# Side-chain replacements in a minibinder against Drosophila GEO12082p1

## The starting design

The starting design was a 64-residue minibinder whose three helices lay against a helical surface of the Drosophila protein GEO12082p1. All structures described here, and every gain, loss or absence of change, were computed rather than measured.

Target sequence, possibly one domain of the protein: MFRRTNADPVIRQFILRTAVLNYLGKSLREQYNEYCLLRTQHENIRLKTASDQELEDLPTLSELFEMQQLKTAATHRLLMREYQELLAYMMDKSDLWDSQEYFKAKSALGAAIHNLRVCAPTKPMD

Starting binder sequence: DLMEEAEEAMYEYIGDKEDAIEAFKRVIEALKEQAEEEEDDSEKKALFELIEFIEEAIKELKKQ

Modelled complex:
Amino acid sequence: MFRRTNADPVIRQFILRTAVLNYLGKSLREQYNEYCLLRTQHENIRLKTASDQELEDLPTLSELFEMQQLKTAATHRLLMREYQELLAYMMDKSDLWDSQEYFKAKSALGAAIHNLRVCAPTKPMD
Amino acid sequence: DLMEEAEEAMYEYIGDKEDAIEAFKRVIEALKEQAEEEEDDSEKKALFELIEFIEEAIKELKKQ
């Protein structure tokens, strides 16, 4: 059975959900990198007995650091949810295994798991 | 820049502006669902800032 057109609703869902995973994966990496940078800047000021100007900047830096942590955690949770949903969808539609869009979705799942492992922020309730 | 890289990810995969907007709208709806369930004000604010960022991405795509 051969189905490889964008008009097919299932193929269109593979395309859409794959794009969402790719976007969230890139977004998570970028947010995690910014979180790490802000964490380092925040720690450096606290550890070095900073100048008066740096100490005046610390409350704003702490606020930015905390907000970035929350954004990164939210993106991580959403990527996990979208990963689980696409995986379930592909298992339900496995008869399309030979489509190009199926292979791209499978590749996006692999990238998502990598990003989820590497960019794992602190969870709020842990 | 973060906005440019986000747009490139959607564009590279979909290649259709209207489909990229639909994908962004799916992300926004999921974030809104999380925000409705969240009780902590700081976490809600973080979710709405993410939503606003994506709304700006949609706005930029529509200018093309």

Binder helix 1 rested on the target's Ala19, Tyr23 and Lys26. Helix 2 laid nonpolar side chains on the target's Val20, Tyr23 and Leu78, and formed salt bridges with its Arg12, Arg81, Glu82 and Glu85. Helix 3 covered the target's Met67, Leu70, Lys71 and Ala74, and also reached Tyr23. Each design was compared with the parent sequence, meaning the best design up to that point.

## Helices 2 and 3 along the target's Leu70 to Leu78

Isoleucine in place of the binder's Gln34 was computed against the parent sequence and came out flat for binding. The glutamine had only grazed the target's Ala74, Arg77 and Leu78, whereas isoleucine settled against Arg77 and Leu78. The binder's Ala30 lost its hold on Leu78, however, so one contact may simply have been traded for another. The replacement was not kept.

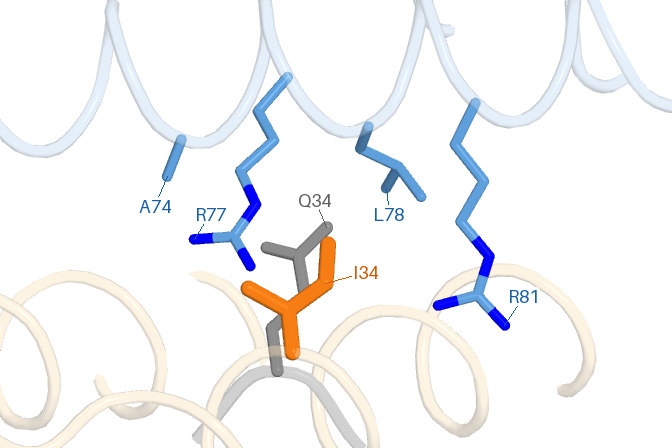
Isoleucine in place of binder Gln34 near target Ala74, Arg77, Leu78 and Arg81, with the old side chain gray, the new one orange and the target's residues blue. Here and below, any dashes link polar atoms that lie close in one sampled model; the discussion ignores those that don't recur across predictions.

Glycine in place of the binder's Ala46 amounted to a large predicted loss for binding. The alanine had sat against the target's Leu70 and Lys71, while the glycine design could not be placed reliably on the target. Glycine removes the methyl group and tends to destabilize helices, and either effect could have been responsible. Ala46 was retained.

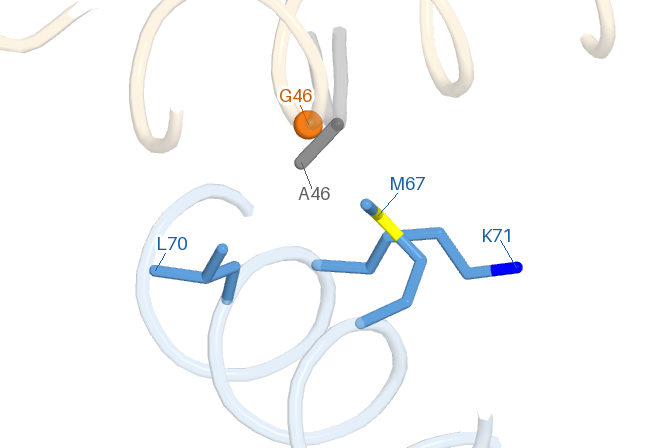
Glycine in place of binder Ala46, with target Met67, Leu70 and Lys71.

The next design combined phenylalanine in place of the binder's Leu31 with asparagine in place of its Ile54, which made for a better predicted binder. Leucine had rested on the target's Leu78, and the larger ring extended to Ala74 and Thr75 as well. Asparagine preserved isoleucine's contact with the target's Tyr23 and added a hydrogen bond to it. The binder's Val27 also gained contact with the target's Leu24. Because the replacements arrived together, neither could be credited alone. Both were carried forward in the new parent sequence.

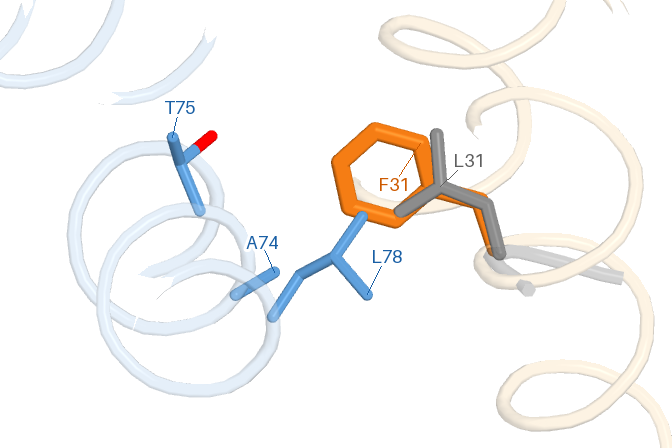
Phenylalanine in place of binder Leu31, with target Ala74, Thr75 and Leu78.

## The patch around the target's Val20, Tyr23 and Leu24

With isoleucine in place of Val27 and alanine in place of Glu43, the binder was predicted to hold the target just as tightly. Isoleucine met the same target residues as valine had: Val20, Tyr23 and Leu24. Alanine gave up most of the glutamate's contact with the target's Leu70. Neither replacement was adopted.

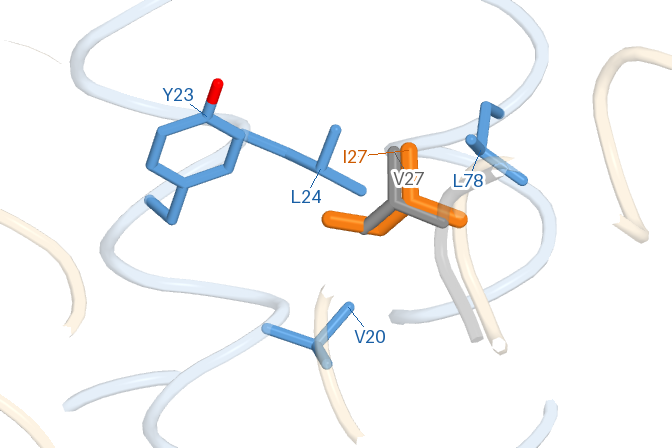
Isoleucine in place of binder Val27, with target Val20, Tyr23, Leu24 and Leu78.

Computed on its own, isoleucine in place of the binder's Val27 was neutral for binding. Its extra carbon found no new partner, which suggested that valine already covered this nonpolar patch adequately. The result also made it unlikely that the previous pair had concealed opposing effects. Valine stayed.

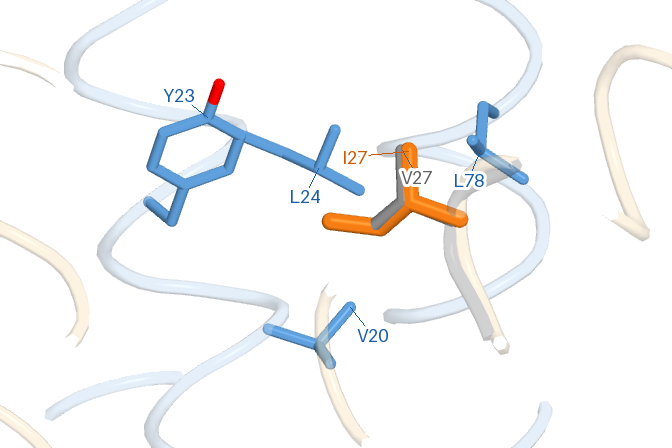
Isoleucine in place of binder Val27 as a single replacement, with target Val20, Tyr23, Leu24 and Leu78.

## Helix 3 and the margins of the interface

Aspartate in place of the binder's Leu50 was, by the predictions, a severe loss for binding. Leucine had lain against the target's Lys71, and aspartate gave up that contact while forming a hydrogen bond to the target's Gln31. A plausible explanation is that a short, charged side chain was costly to shield from water here, and that the hydrogen bond did not repay the cost. The design was discarded.

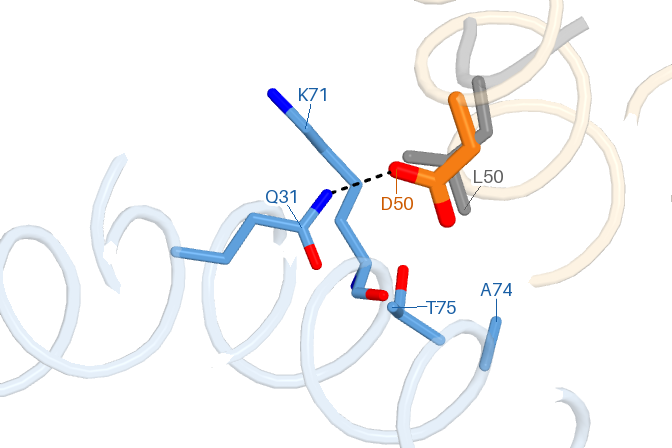
Aspartate in place of binder Leu50, with target Gln31, Lys71, Ala74 and Thr75.

Against the target, lysine in place of the binder's Ala6 left predicted binding unchanged. Both side chains touched the target's Tyr23, and the longer lysine gained no salt bridge, while the binder's Ala9 slipped off the target's Lys26. The position evidently had room for a long side chain, but lysine was not kept.

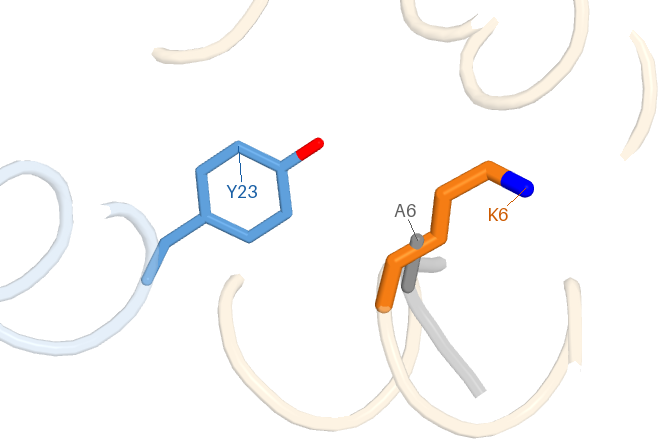
Lysine in place of binder Ala6, with target Tyr23.

With glycine in place of Ser42 and asparagine in place of Glu43, the binder appeared in the model to bind about as tightly as before. Serine had only brushed the target's Met67 and Leu70, and both new residues made only marginal contact with Leu70. Glycine was thus tolerated here, unlike at position 46, perhaps because position 42 was at the fringe of the interface. The parent sequence stood.

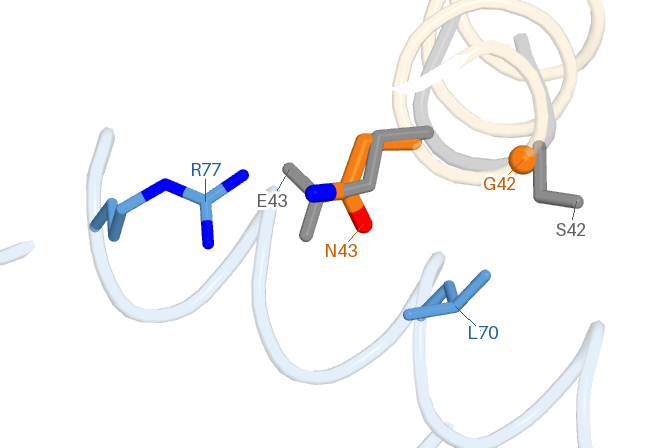
Glycine in place of binder Ser42 and asparagine in place of binder Glu43, with target Leu70 and Arg77.

## Helices 1 and 2 along the target's Arg12 to Glu30

The computed comparison for tyrosine in place of the binder's Glu22 was flat for binding. Tyrosine retained the glutamate's contact with the target's Leu16 but could not maintain its salt bridge to Arg12. The binder's Asp19 also came to rest on Leu16. The salt bridge seemed dispensable, or was offset by packing, and the replacement was dropped.

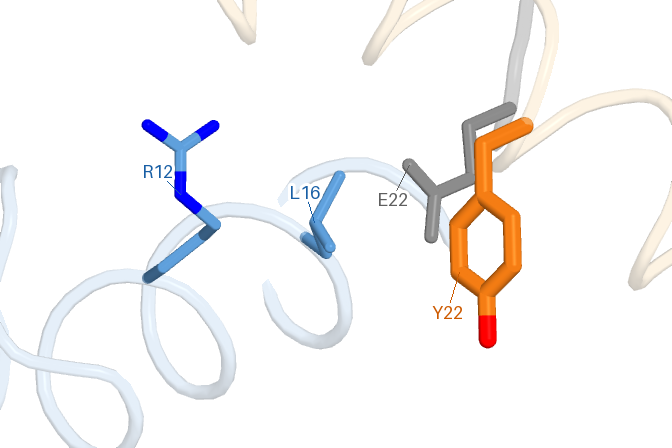
Tyrosine in place of binder Glu22, with target Arg12 and Leu16.

Alanine in place of the binder's Ile14 was a predicted gain for binding. Isoleucine had pressed on the target's Ala19, whereas alanine only skimmed Ile15 and Ala19. The added contacts arose elsewhere: the binder's Arg26 met the target's Arg17 and Val20, and its Leu47 met the target's Ala74. Removing a bulky, branched side chain may have let the helices seat more closely, and alanine also favors helix formation. This design became the parent sequence.

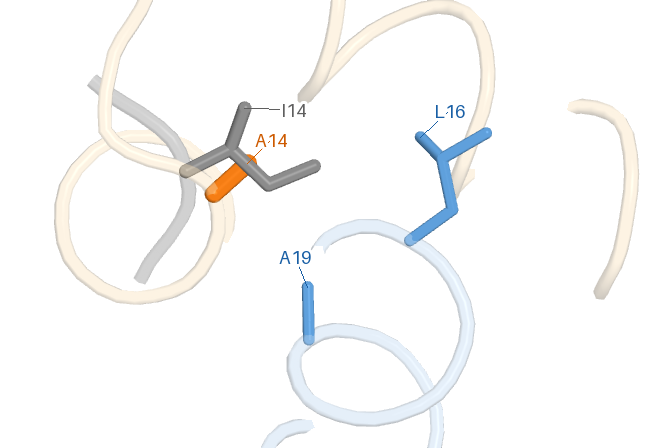
Alanine in place of binder Ile14, with target Leu16 and Ala19.

Tryptophan in place of the binder's Ala9 made for a binder that was no better or worse in the predictions. Alanine had touched the target's Lys26, and the indole ring spread across Tyr23, Lys26 and Glu30. Meanwhile the binder's Val27 lost contact with the target's Tyr23, which may have offset the wider coverage. Alanine was retained.

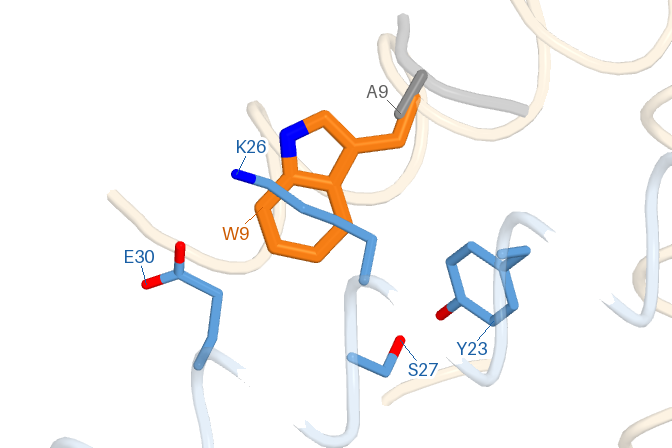
Tryptophan in place of binder Ala9, with target Tyr23, Lys26, Ser27 and Glu30.

## Polar contacts and the start of helix 3

With glutamine in place of Leu50, the binder was expected to hold the target just as tightly. Like leucine, glutamine lay against the target's Lys71, and it added hydrogen bonds to Gln31, Thr75 and the Lys71 backbone. The position therefore accepted a polar residue, and the earlier result with aspartate probably reflected its charge or shorter reach. The hydrogen bonds brought no net advantage, so leucine stayed.

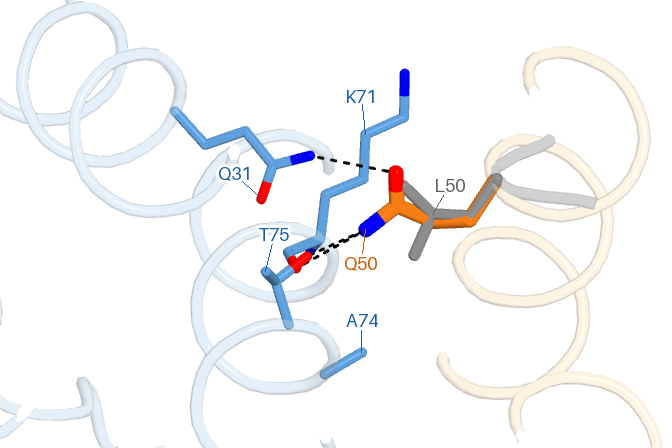
Glutamine in place of binder Leu50, with target Gln31, Lys71, Ala74 and Thr75.

Lysine in place of the binder's Arg26, computed against the parent sequence, was neutral for binding. Arginine had bridged to the target's Glu82 and Glu85 while lying on Arg17 and Val20. Lysine kept the Glu82 bridge and the Val20 contact, and remained near the like charge of Arg17. The Glu85 bridge appeared not to be essential, and the replacement was not adopted.

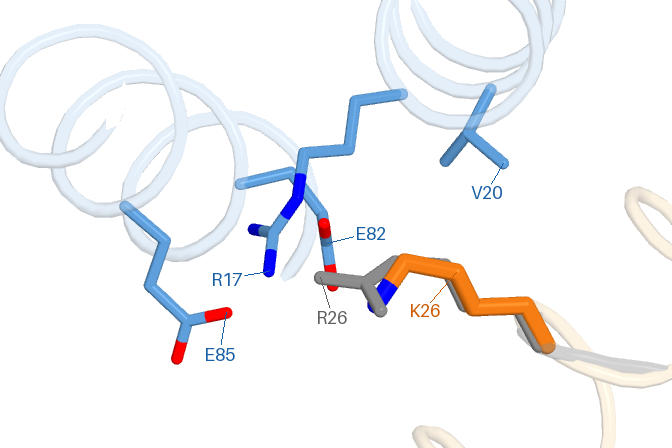
Lysine in place of binder Arg26, with target Arg17, Val20, Glu82 and Glu85.

Serine in place of both Glu43 and Asn54 of the binder had little predicted consequence for binding. Ser43 scarcely reached the target's Leu70, and Ser54 lost asparagine's hydrogen bond and packing with the target's Tyr23. A new salt bridge between the binder's Glu38 and the target's Arg77 may have compensated in part. The parent sequence was unchanged.

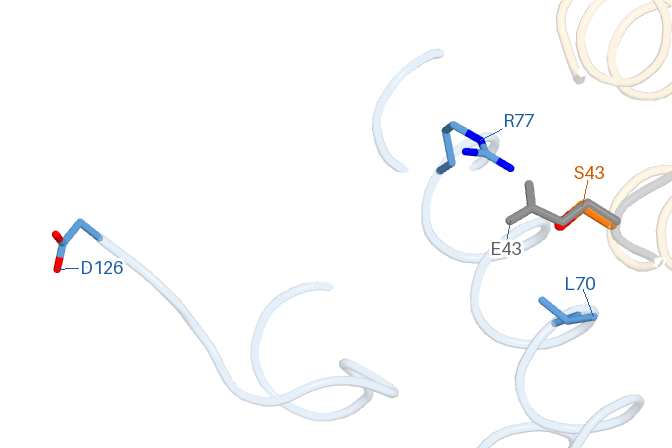
Serine in place of binder Glu43, with target Leu70, Arg77 and Asp126.

## Side chains facing the target's Tyr23 and Leu78

Against the target, isoleucine in place of the binder's Phe53 gave an essentially unchanged predicted binder. The ring had made only glancing contact with the target's Tyr23, and isoleucine made no consistent contact with the target. With so little interface at stake, the neutral result was easy to account for. Phenylalanine remained.

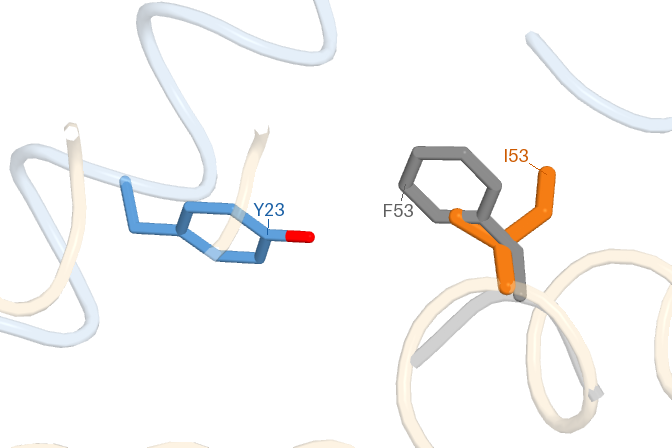
Isoleucine in place of binder Phe53, with target Tyr23.

With serine in place of Phe31, the binder appeared in the model to bind about as tightly. The ring had covered the target's Ala74, Thr75 and Leu78, while serine just grazed Leu78. The binder's Gln34 gained contact with Leu78 and a hydrogen bond to the Ala74 backbone, possibly making up for the missing ring. Phe31 was kept, although it was evidently not required in this parent sequence.

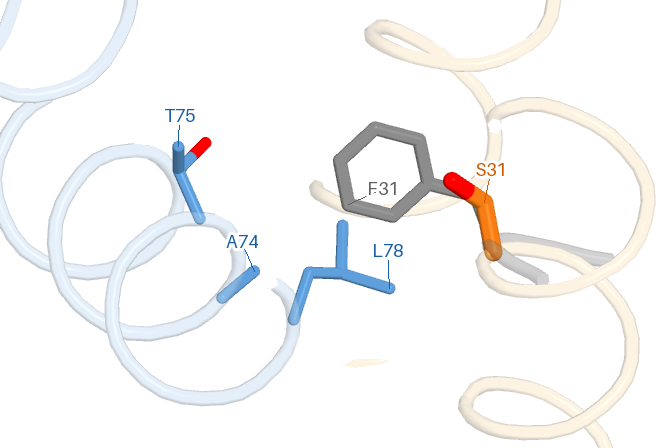
Serine in place of binder Phe31, with target Ala74, Thr75 and Leu78.

Computed alone, serine in place of the binder's Asn54 was flat for binding. The hydrogen bond and packing with the target's Tyr23 disappeared, as did the contact between the binder's Val27 and that tyrosine. Asn54 was kept. Since Phe31 and Asn54 could each be changed to serine with little effect, their contacts did not settle why the pair had been favored earlier.

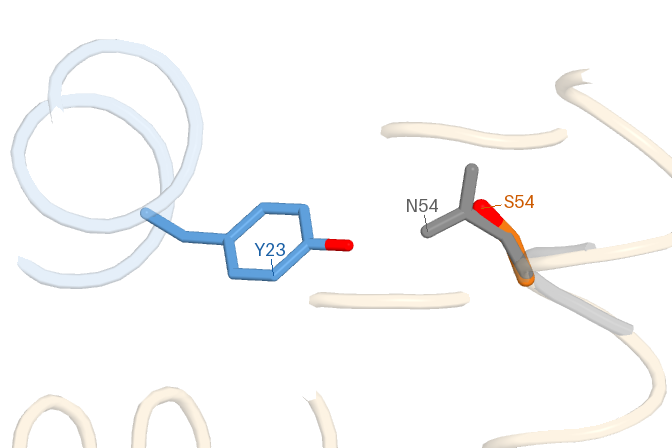
Serine in place of binder Asn54, with target Tyr23.

## The resulting interface

The best design carried alanine in place of Ile14, phenylalanine in place of Leu31 and asparagine in place of Ile54. It was predicted to bind far better than the starting design, and its interface was modelled with confidence.

Final binder sequence: DLMEEAEEAMYEYAGDKEDAIEAFKRVIEAFKEQAEEEEDDSEKKALFELIEFNEEAIKELKKQ

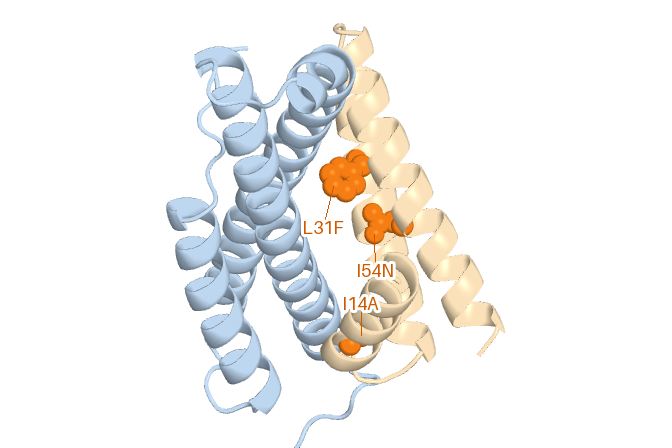
The whole final complex, with the target pale blue, the binder pale orange and the side chains that differ from the start as orange spheres.

The predictions favored a largely nonpolar interface with charge pairs around it. In the final model, the binder's Met10, Tyr13, Phe24 and Val27 surrounded the target's Tyr23, while Ala30 and Phe31 covered Leu78. On helix 3, the binder's Ala46, Leu47 and Leu50 lay along the target's Leu70, Lys71 and Ala74. Salt bridges joined binder Asp19 to target Arg12, Arg26 to Glu82 and Glu85, Glu33 to Arg81, and Glu49 to Lys71. Many of these binder residues were never varied, so their importance rested on the modelled structure alone.

Among the binder positions that were varied, the predictions favored alanine over isoleucine at 14, alanine at 46, and an uncharged side chain long enough to lie against the target's Lys71 at 50, either leucine or glutamine. Valine and isoleucine served equally at 27, as did arginine and lysine at 26. Phenylalanine at 31 and asparagine at 54 were favored as a pair, though each could give way to serine, and positions 6, 9, 22, 34, 42, 43 and 53 tolerated the replacements tried. Extra bulk or hydrogen bonds did not reliably improve predicted binding, and the clearest choices to avoid were glycine at 46 and aspartate at 50.